Mutational analysis of a minibinder against flagellar protein FlgN

The target was FlgN from Alteromonadaceae, with the sequence: MTNAFEIVNQQMQQLEELSGLLSQELDAFTHRDPAKIIDIAESKVKTLTTITELDAQLSQLPNLSALKSEAKFSQLVEQCAVKLNELKTQNAVNERVIKTSLNNVTQLKQSLLSLKNANAMTYDKKGKAMTQTLGAGIKA

The starting design was a 66-residue minibinder: MSDRDENEALLAEFRRAVRRLRRAVARERGGGPGDPEEEFLEVKYKPYRIFQRLLMKLRKRYERLL

Backbone model:
Amino acid sequence: MTNAFEIVNQQMQQLEELSGLLSQELDAFTHRDPAKIIDIAESKVKTLTTITELDAQLSQLPNLSALKSEAKFSQLVEQCAVKLNELKTQNAVNERVIKTSLNNVTQLKQSLLSLKNANAMTYDKKGKAMTQTLGAGIKA
Amino acid sequence: MSDRDENEALLAEFRRAVRRLRRAVARERGGGPGDPEEEFLEVKYKPYRIFQRLLMKLRKRYERLL
Repeated sequence: MTNAFEIVNQQMQQLEELSGLLSQELDAFTHRDPAKIIDIAESKVKTLTTITELDAQLSQLPNLSALKSEAKFSQLVEQCAVKLNELKTQNAVNERVIKTSLNNVTQLKQSLLSLKNANAMTYDKKGKAMTQTLGAGIKA
Repeated sequence: MSDRDENEALLAEFRRAVRRLRRAVARERGGGPGDPEEEFLEVKYKPYRIFQRLLMKLRKRYERLL
């Protein structure tokens, strides 16, 4: 019979796994590696699936109400809650990074279209690094 | 609808969002054009929002255990 301590301890191990996945995800965004971002997202699904299965097991234990009054159990649950708050913060950072990357790409496309439309006398400081005979850009 | 059922529905939504992301990236590698701005926003952001919602629901579970 799996006890409540073992279930919550396994949840903590999964939360630590998520923390590592979120760090790897942030690194993959910084290095613009979409294949790695997808692999990490699939691992996040698997890890969250395990955590929710463990929560369902915990909910089925007949002595759960009595365990809430045990200090050692409450301490372990508190540690999970603290770790979870850290994960929420880390995920918000990762979301901001992807939002910033999208905005930069959009702004670059608009800047390039503007330069193409106004290109009579304009050249960069190198004077020879730019050609105006580019094909049609990506959608705009 | 129970908390367990809600978690399973949201997790299924998360799996679908990740599969959409995988297909969108594979299509770009294969050279097929998509609607990059709308698909990018829907495909890239949705997994993060669903993930956040799952973390919030799990936090509420731990609060009830305390």

The site was a helical surface of FlgN, engaged by both binder helices. In helix 1, binder L11, F14, V18, L21 and V25 followed a largely nonpolar strip running from target T49 and L48 to I38 and P34. Helix 2 extended from target L102 to V77, with binder F51, L55, L58 and Y62 facing a leucine-rich stretch that included target L18, L48, L84 and L87. All structures and outcomes described here were computed for the modelled interface, and none was measured. Each step was compared with the parent sequence, meaning the best design up to that point. Mutations always refer to the binder.

Step 1. The F51->L variant was predicted to associate with the target more readily than the parent sequence. In the middle of helix 2, the phenylalanine had touched target L18, L22, K44, L48 and N91, whereas the leucine retained only L48 and N91. Elsewhere, binder N7 gained a hydrogen bond to target D55, while binder Q52 and R61 lost theirs to target N91 and S59. The smaller hydrophobic side chain may have let the helices settle better, although the contacts alone did not explain the gain. F51->L was carried forward.

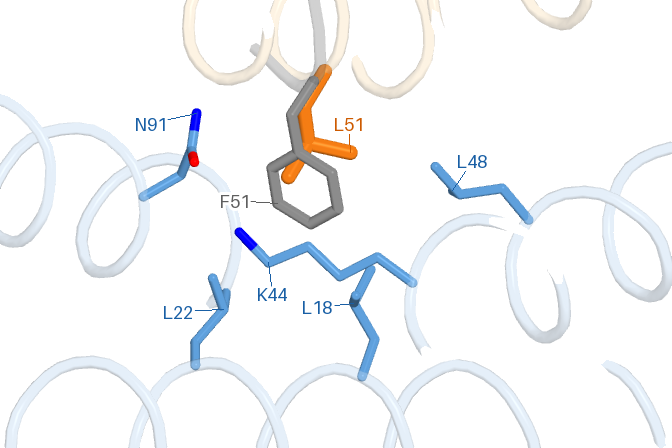
Binder F51->L beside target L18, L22, K44, L48 and N91, with the old side chain in gray, the new one in orange and target residues in blue. Only one of the repeated predictions is pictured each time, with dashes for its possible hydrogen bonds; the description keeps to bonds found in a majority of the models.

Step 2. The F14->P/L41->A/Y45->R variant lost predicted affinity. Binder F14 had covered target K44, V45 and L48, but proline only grazed V45, and alanine at position 41 no longer reached target L102. Binder R45 exchanged the tyrosine's contacts with target I98, K99 and L102 for a salt bridge to E95, at the price of lying near the positive K99. Lost nonpolar contact and a proline within helix 1 were both plausible causes.

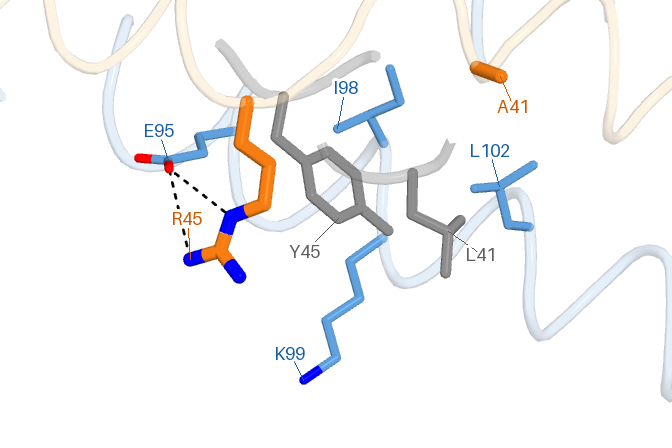
Binder Y45->R and L41->A with target E95, I98, K99 and L102.

Step 3. When introduced into the binder, L41->V/Y48->S/L66->Q improved predicted binding. Valine preserved the contact with target L102. Serine at position 48 gave up the tyrosine's hydrogen bond to target E25 but kept the backbone hydrogen bond to N91 and the contact with E95. At the C-terminus, glutamine replaced the leucine's packing against target S74, V77 and E78 with a hydrogen bond to E78, a reasonable match for an acidic partner. Binder Q52 also recovered its hydrogen bond to target N91. No mutation could be credited individually, and all three entered the parent sequence.

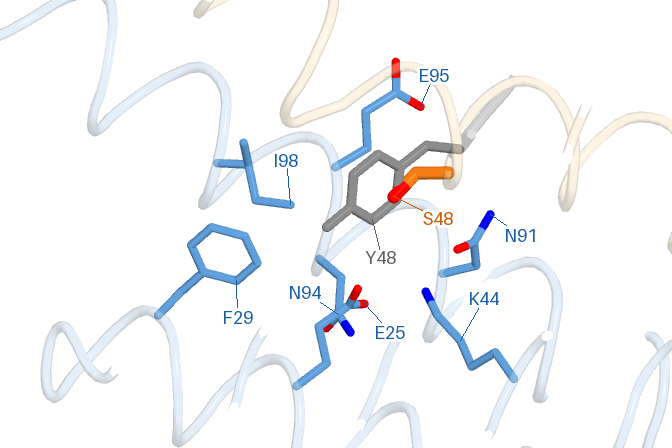
Binder Y48->S among target E25, F29, K44, N91, N94, E95 and I98.

Step 4. The M56->E variant was expected to associate about as readily as the parent sequence. The methionine in helix 2 had rested against target K88, and glutamate formed a salt bridge with the same lysine. Binder R59 meanwhile lost its hydrogen bond to target N85, so the new charge pair may simply have offset what was given up. M56 was retained.

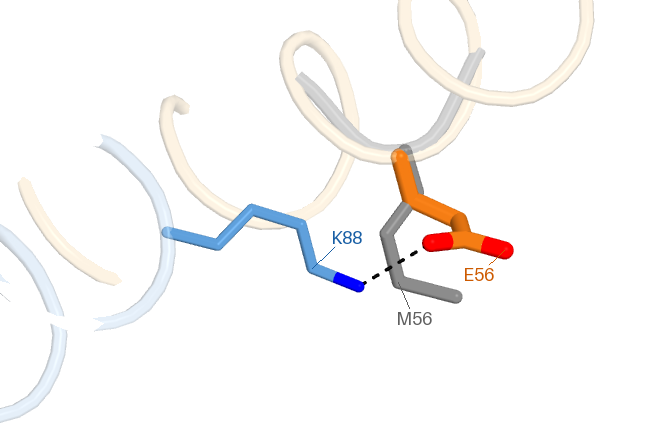
Binder M56->E next to target K88.

Step 5. The K44->Q variant roughly kept its predicted affinity. Binder K44 had lain against target F29 and L102, whereas the shorter glutamine only brushed F29 and I98. The lysine's contacts therefore appeared to contribute little, and the parent sequence was unchanged.

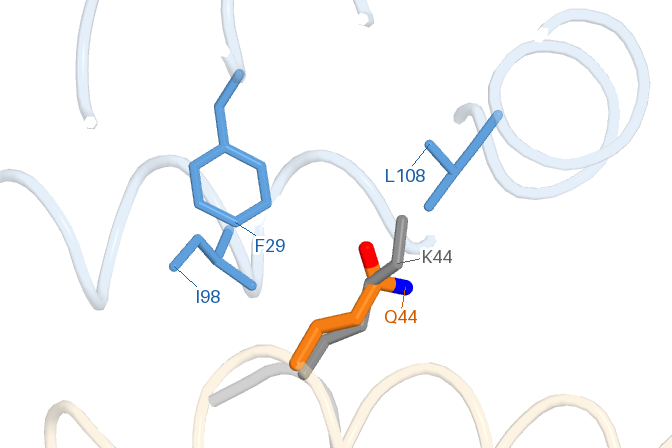
Binder K44->Q near target F29, I98 and L108, with the old binder superimposed on the new pose.

Step 6. Introducing E37->I/Y62->I/Q66->L impaired predicted binding. Isoleucine at position 37 removed the salt bridge to target K109 and made only marginal contact in its place. Binder L66 traded the hydrogen bond to target E78 for packing against V77 and E78, and binder N7 lost its bond to target D55. Binder I62 still met target V77, C80, A81 and L84, as the tyrosine had, which pointed toward the lost polar interactions as the likelier cause.

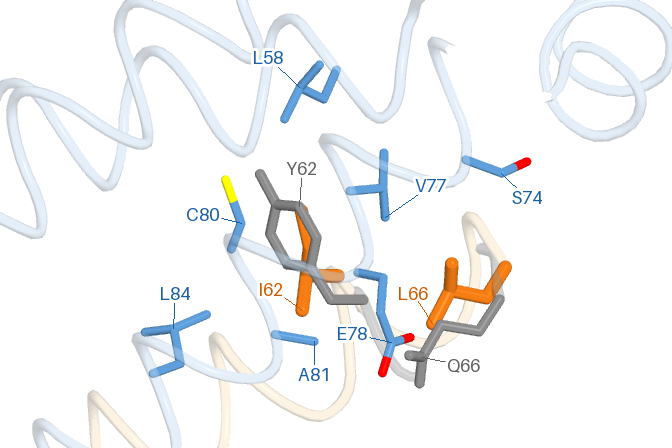
Binder Y62->I and Q66->L with target L58, S74, V77, E78, C80, A81 and L84.

Step 7. The E37->V/Q52->G/Y62->M variant was predicted to associate about as readily as the parent sequence. Binder V37 had no stable contact in place of the salt bridge to target K109, and glycine gave up the hydrogen bonds from binder Q52 to target N91 and the K88 backbone. Methionine at position 62 kept target V77, C80 and A81 but not L84. These polar bonds seemed dispensable in this combination, although compensation among the mutations could not be excluded. The variant was not adopted.

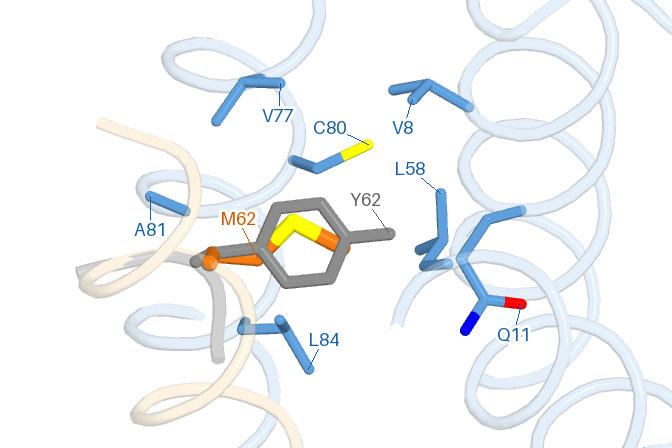
Binder Y62->M among target V8, Q11, L58, V77, C80, A81 and L84.

Step 8. The R59->S variant showed essentially no change in predicted affinity. The arginine, late in helix 2, had spanned target A81, L84 and N85, with hydrogen bonds to N85 and the A81 backbone. Serine instead formed a hydrogen bond to target K88, suggesting that a short polar residue could find an adequate alternative partner. R59 remained in the parent sequence.

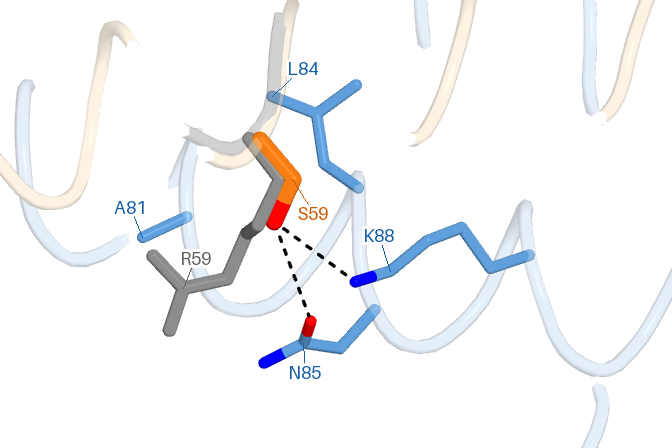
Binder R59->S with target A81, L84, N85 and K88.

Step 9. When introduced alone, S48->D weakened predicted binding. The aspartate kept the serine's contacts with target N91 and E95 and added a salt bridge to target K44, but it also placed a negative charge close to target E25. Repulsion, together with the cost of stripping water from a carboxylate, probably outweighed the new ion pair.

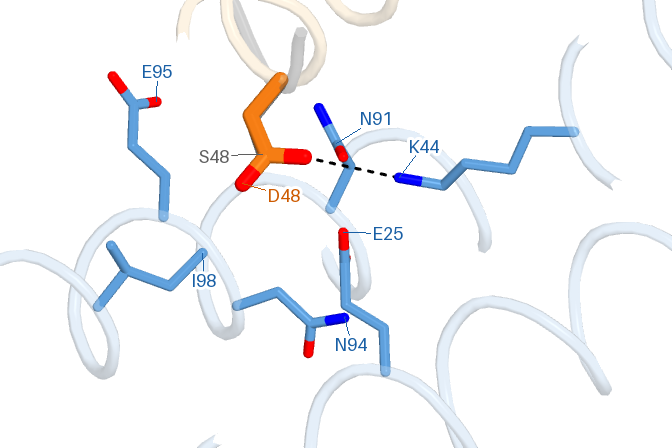
Binder S48->D among target E25, K44, N91, N94, E95 and I98.

Step 10. The L11->F/R59->N/Y62->E variant was predicted to associate far less readily than the parent sequence. Binder L11 had contacted target L48 and T49, R59 had bonded to target A81 and N85, and Y62 had covered target V77, C80, A81 and L84. The mutant complex could not be modelled reliably, so its contacts were unknown. A charge on the nonpolar patch under position 62 or crowding at position 11 could have been responsible.

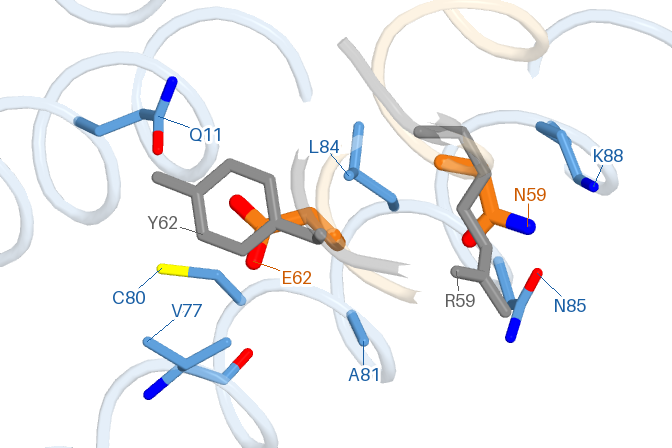
Binder Y62->E and R59->N with target Q11, V77, C80, A81, L84, N85 and K88.

Step 11. The N7->Q/L11->M/S48->G variant lost predicted affinity. Binder Q7 preserved the hydrogen bond to target D55, while methionine at position 11 kept target L48 and shifted from T49 to T52. Glycine retained the backbone bond to target N91 but lost the contact with E95, and may also have destabilized helix 2. Binder K44 moved off target L102, pairing with E25 but approaching the target's own K44. The loss could not be assigned to any one mutation.

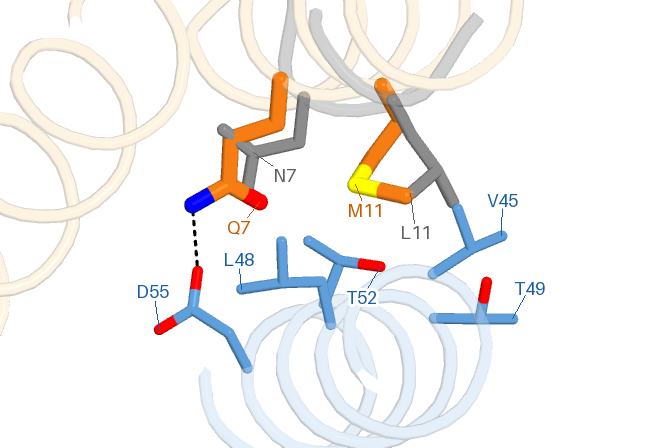
Binder L11->M and N7->Q with target V45, L48, T49, T52 and D55.

Step 12. In this binder, R15->Y/R49->P/Q52->I severely impaired predicted binding. Tyrosine at position 15 stayed against target V45 but lacked the arginine's hydrogen bond to T49. Proline at position 49 scarcely reached target E95, which the arginine had contacted, and isoleucine at position 52 touched target K88 without the glutamine's hydrogen bonds. Since Q52 had been replaced without penalty in step 7, distortion of helix 2 by proline was a likely contributor, though it was not tested alone.

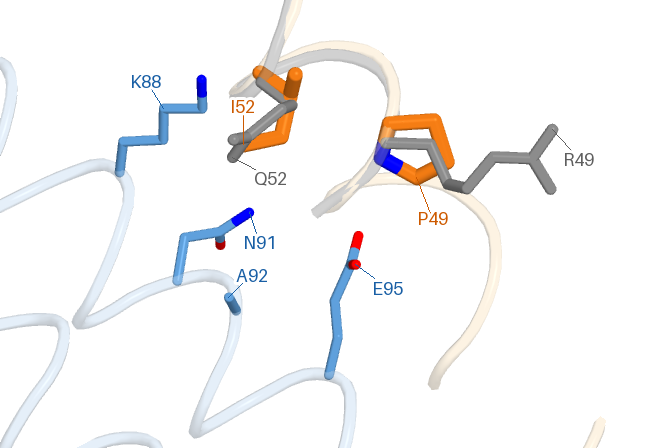
Binder Q52->I and R49->P with target K88, N91, A92 and E95.

Step 13. The V18->A/E37->I/R59->S variant was expected to associate much less readily than the parent sequence. Binder V18 had sat against target A41 and V45, which alanine hardly reached, and binder R22 and V25 lost contact with target I38 and P34. Binder I37 again lacked the salt bridge to target K109, and S59 again bonded to target K88. R59->S had been neutral alone and the salt bridge had been expendable in step 7, so looser packing along helix 1 was the leading explanation. A penalty from I37, also present in step 6, remained possible.

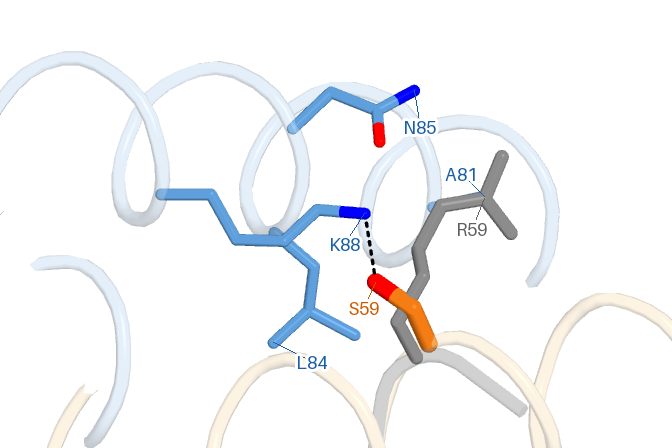
Binder R59->S beside target A81, L84, N85 and K88.

Step 14. The L51->V variant lost predicted affinity. In the current parent sequence, the leucine reached target L18 as well as L48 and N91, but valine fell short of L18. The hydrogen bond from binder N7 to target D55 also disappeared. Together with step 1, this suggested a preference for intermediate size, with phenylalanine too bulky and valine too short or less suited to a helix.

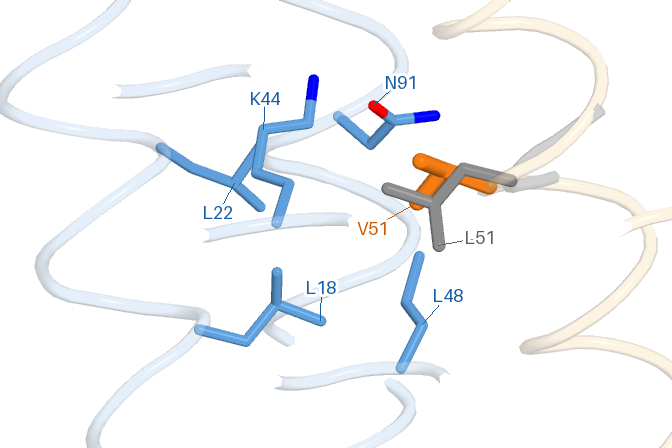
Binder L51->V with target L18, L22, K44, L48 and N91.

Step 15. When introduced alone, Y62->I had no appreciable effect on predicted binding. Isoleucine kept the tyrosine's contacts with target C80, A81 and L84, though not V77, so this nonpolar patch did not appear to require an aromatic ring. The result also implied that the loss in step 6 depended on E37->I, Q66->L or the combination. Y62 was retained.

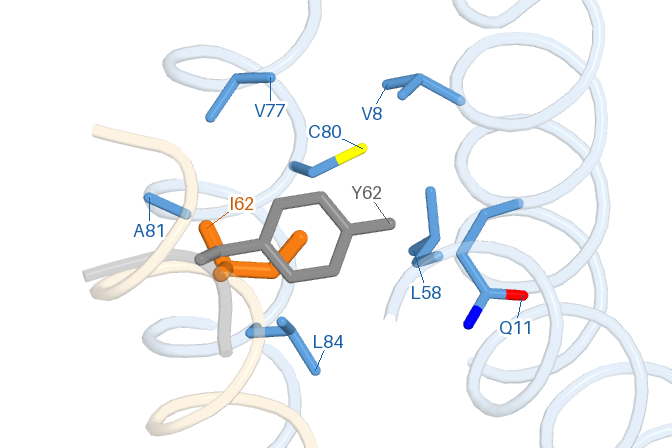
Binder Y62->I beside target V8, Q11, L58, V77, C80, A81 and L84.

Step 16. The R4->K variant was predicted to associate about as readily as the parent sequence. Near the start of helix 1, both long, positively charged side chains lay against target A56, consistent with their being interchangeable. The mutation was not carried forward.

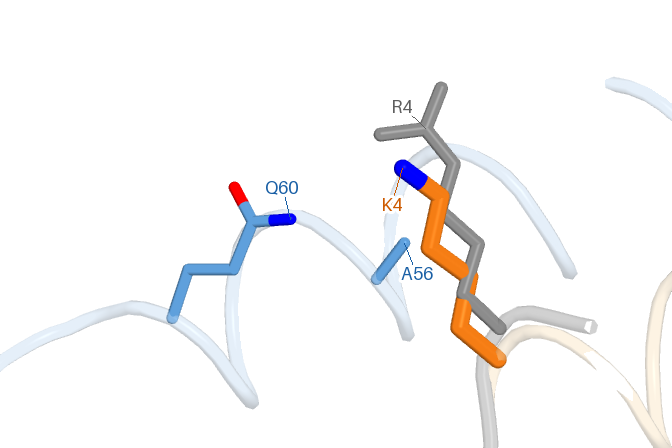
Binder R4->K near target A56 and Q60.

Step 17. The F40->I/L54->I/R59->K variant kept about the same predicted affinity. Neither residue at binder position 40 made stable target contact, and isoleucine at position 54 met target L48 as leucine had. Lysine at position 59 preserved the hydrogen bond to target N85 but dropped A81 and L84, in line with the tolerance seen in step 8. The parent sequence was unchanged.

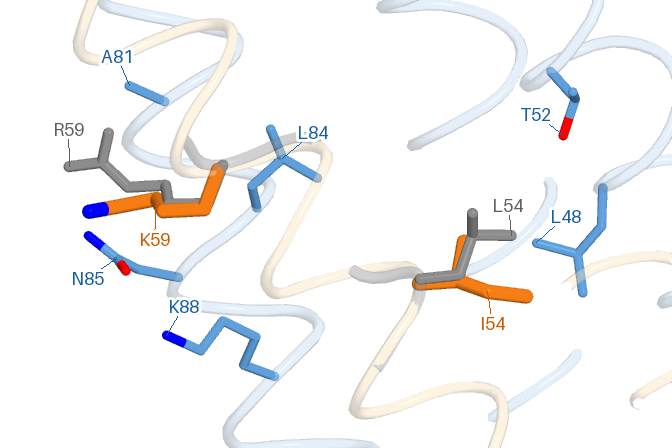
Binder R59->K and L54->I with target L48, T52, A81, L84, N85 and K88.

The best design overall came from step 3 and carried L41->V/Y48->S/F51->L/L66->Q. It was predicted to bind far better than the starting design, and its interface was modelled with confidence. Its sequence was: MSDRDENEALLAEFRRAVRRLRRAVARERGGGPGDPEEEFVEVKYKPSRILQRLLMKLRKRYERLQ

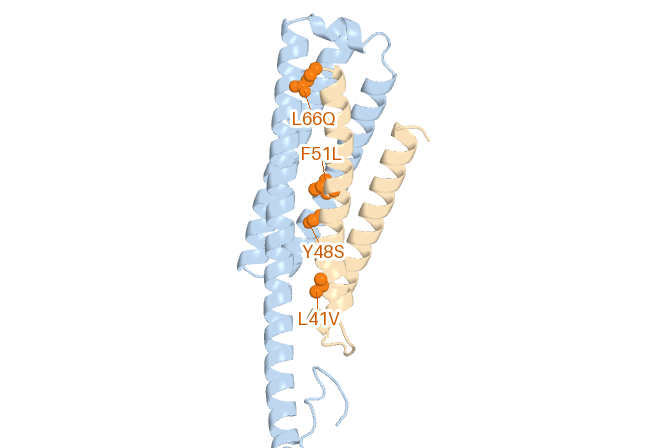
The whole final complex, with the target in pale blue, the binder in pale orange and side chains that differ from the starting design as orange spheres.

The predictions favored two unbroken helices presenting well-fitted hydrophobic side chains to FlgN. The clearest preference was for leucine over phenylalanine or valine at binder position 51, facing target L18, L48 and N91. Binder L11, F14 and V18 covered the strip from target A41 to T49, and every variant that altered one of them fared worse, although always alongside other mutations. Binder L55 and L58 continued the nonpolar surface toward target L87 and L84, but were never varied. Position 62 accepted tyrosine, isoleucine or, in combination, methionine against target C80 and A81.

Among polar positions, the predictions favored neutral serine over aspartate at binder position 48, near the acidic target E25 and E95. Glutamine at position 66, bonded to target E78, and valine at position 41, against target L102, belonged to the same improved combination as that serine. Binder positions 4, 44, 56 and 59 tolerated the single substitutions tried, and new salt bridges brought no net predicted gain. The features to avoid were a negative charge at position 48 and, on the weaker evidence of combined mutations, proline within either helix, smaller side chains at positions 14 and 18, and a charge on the nonpolar patch beneath position 62.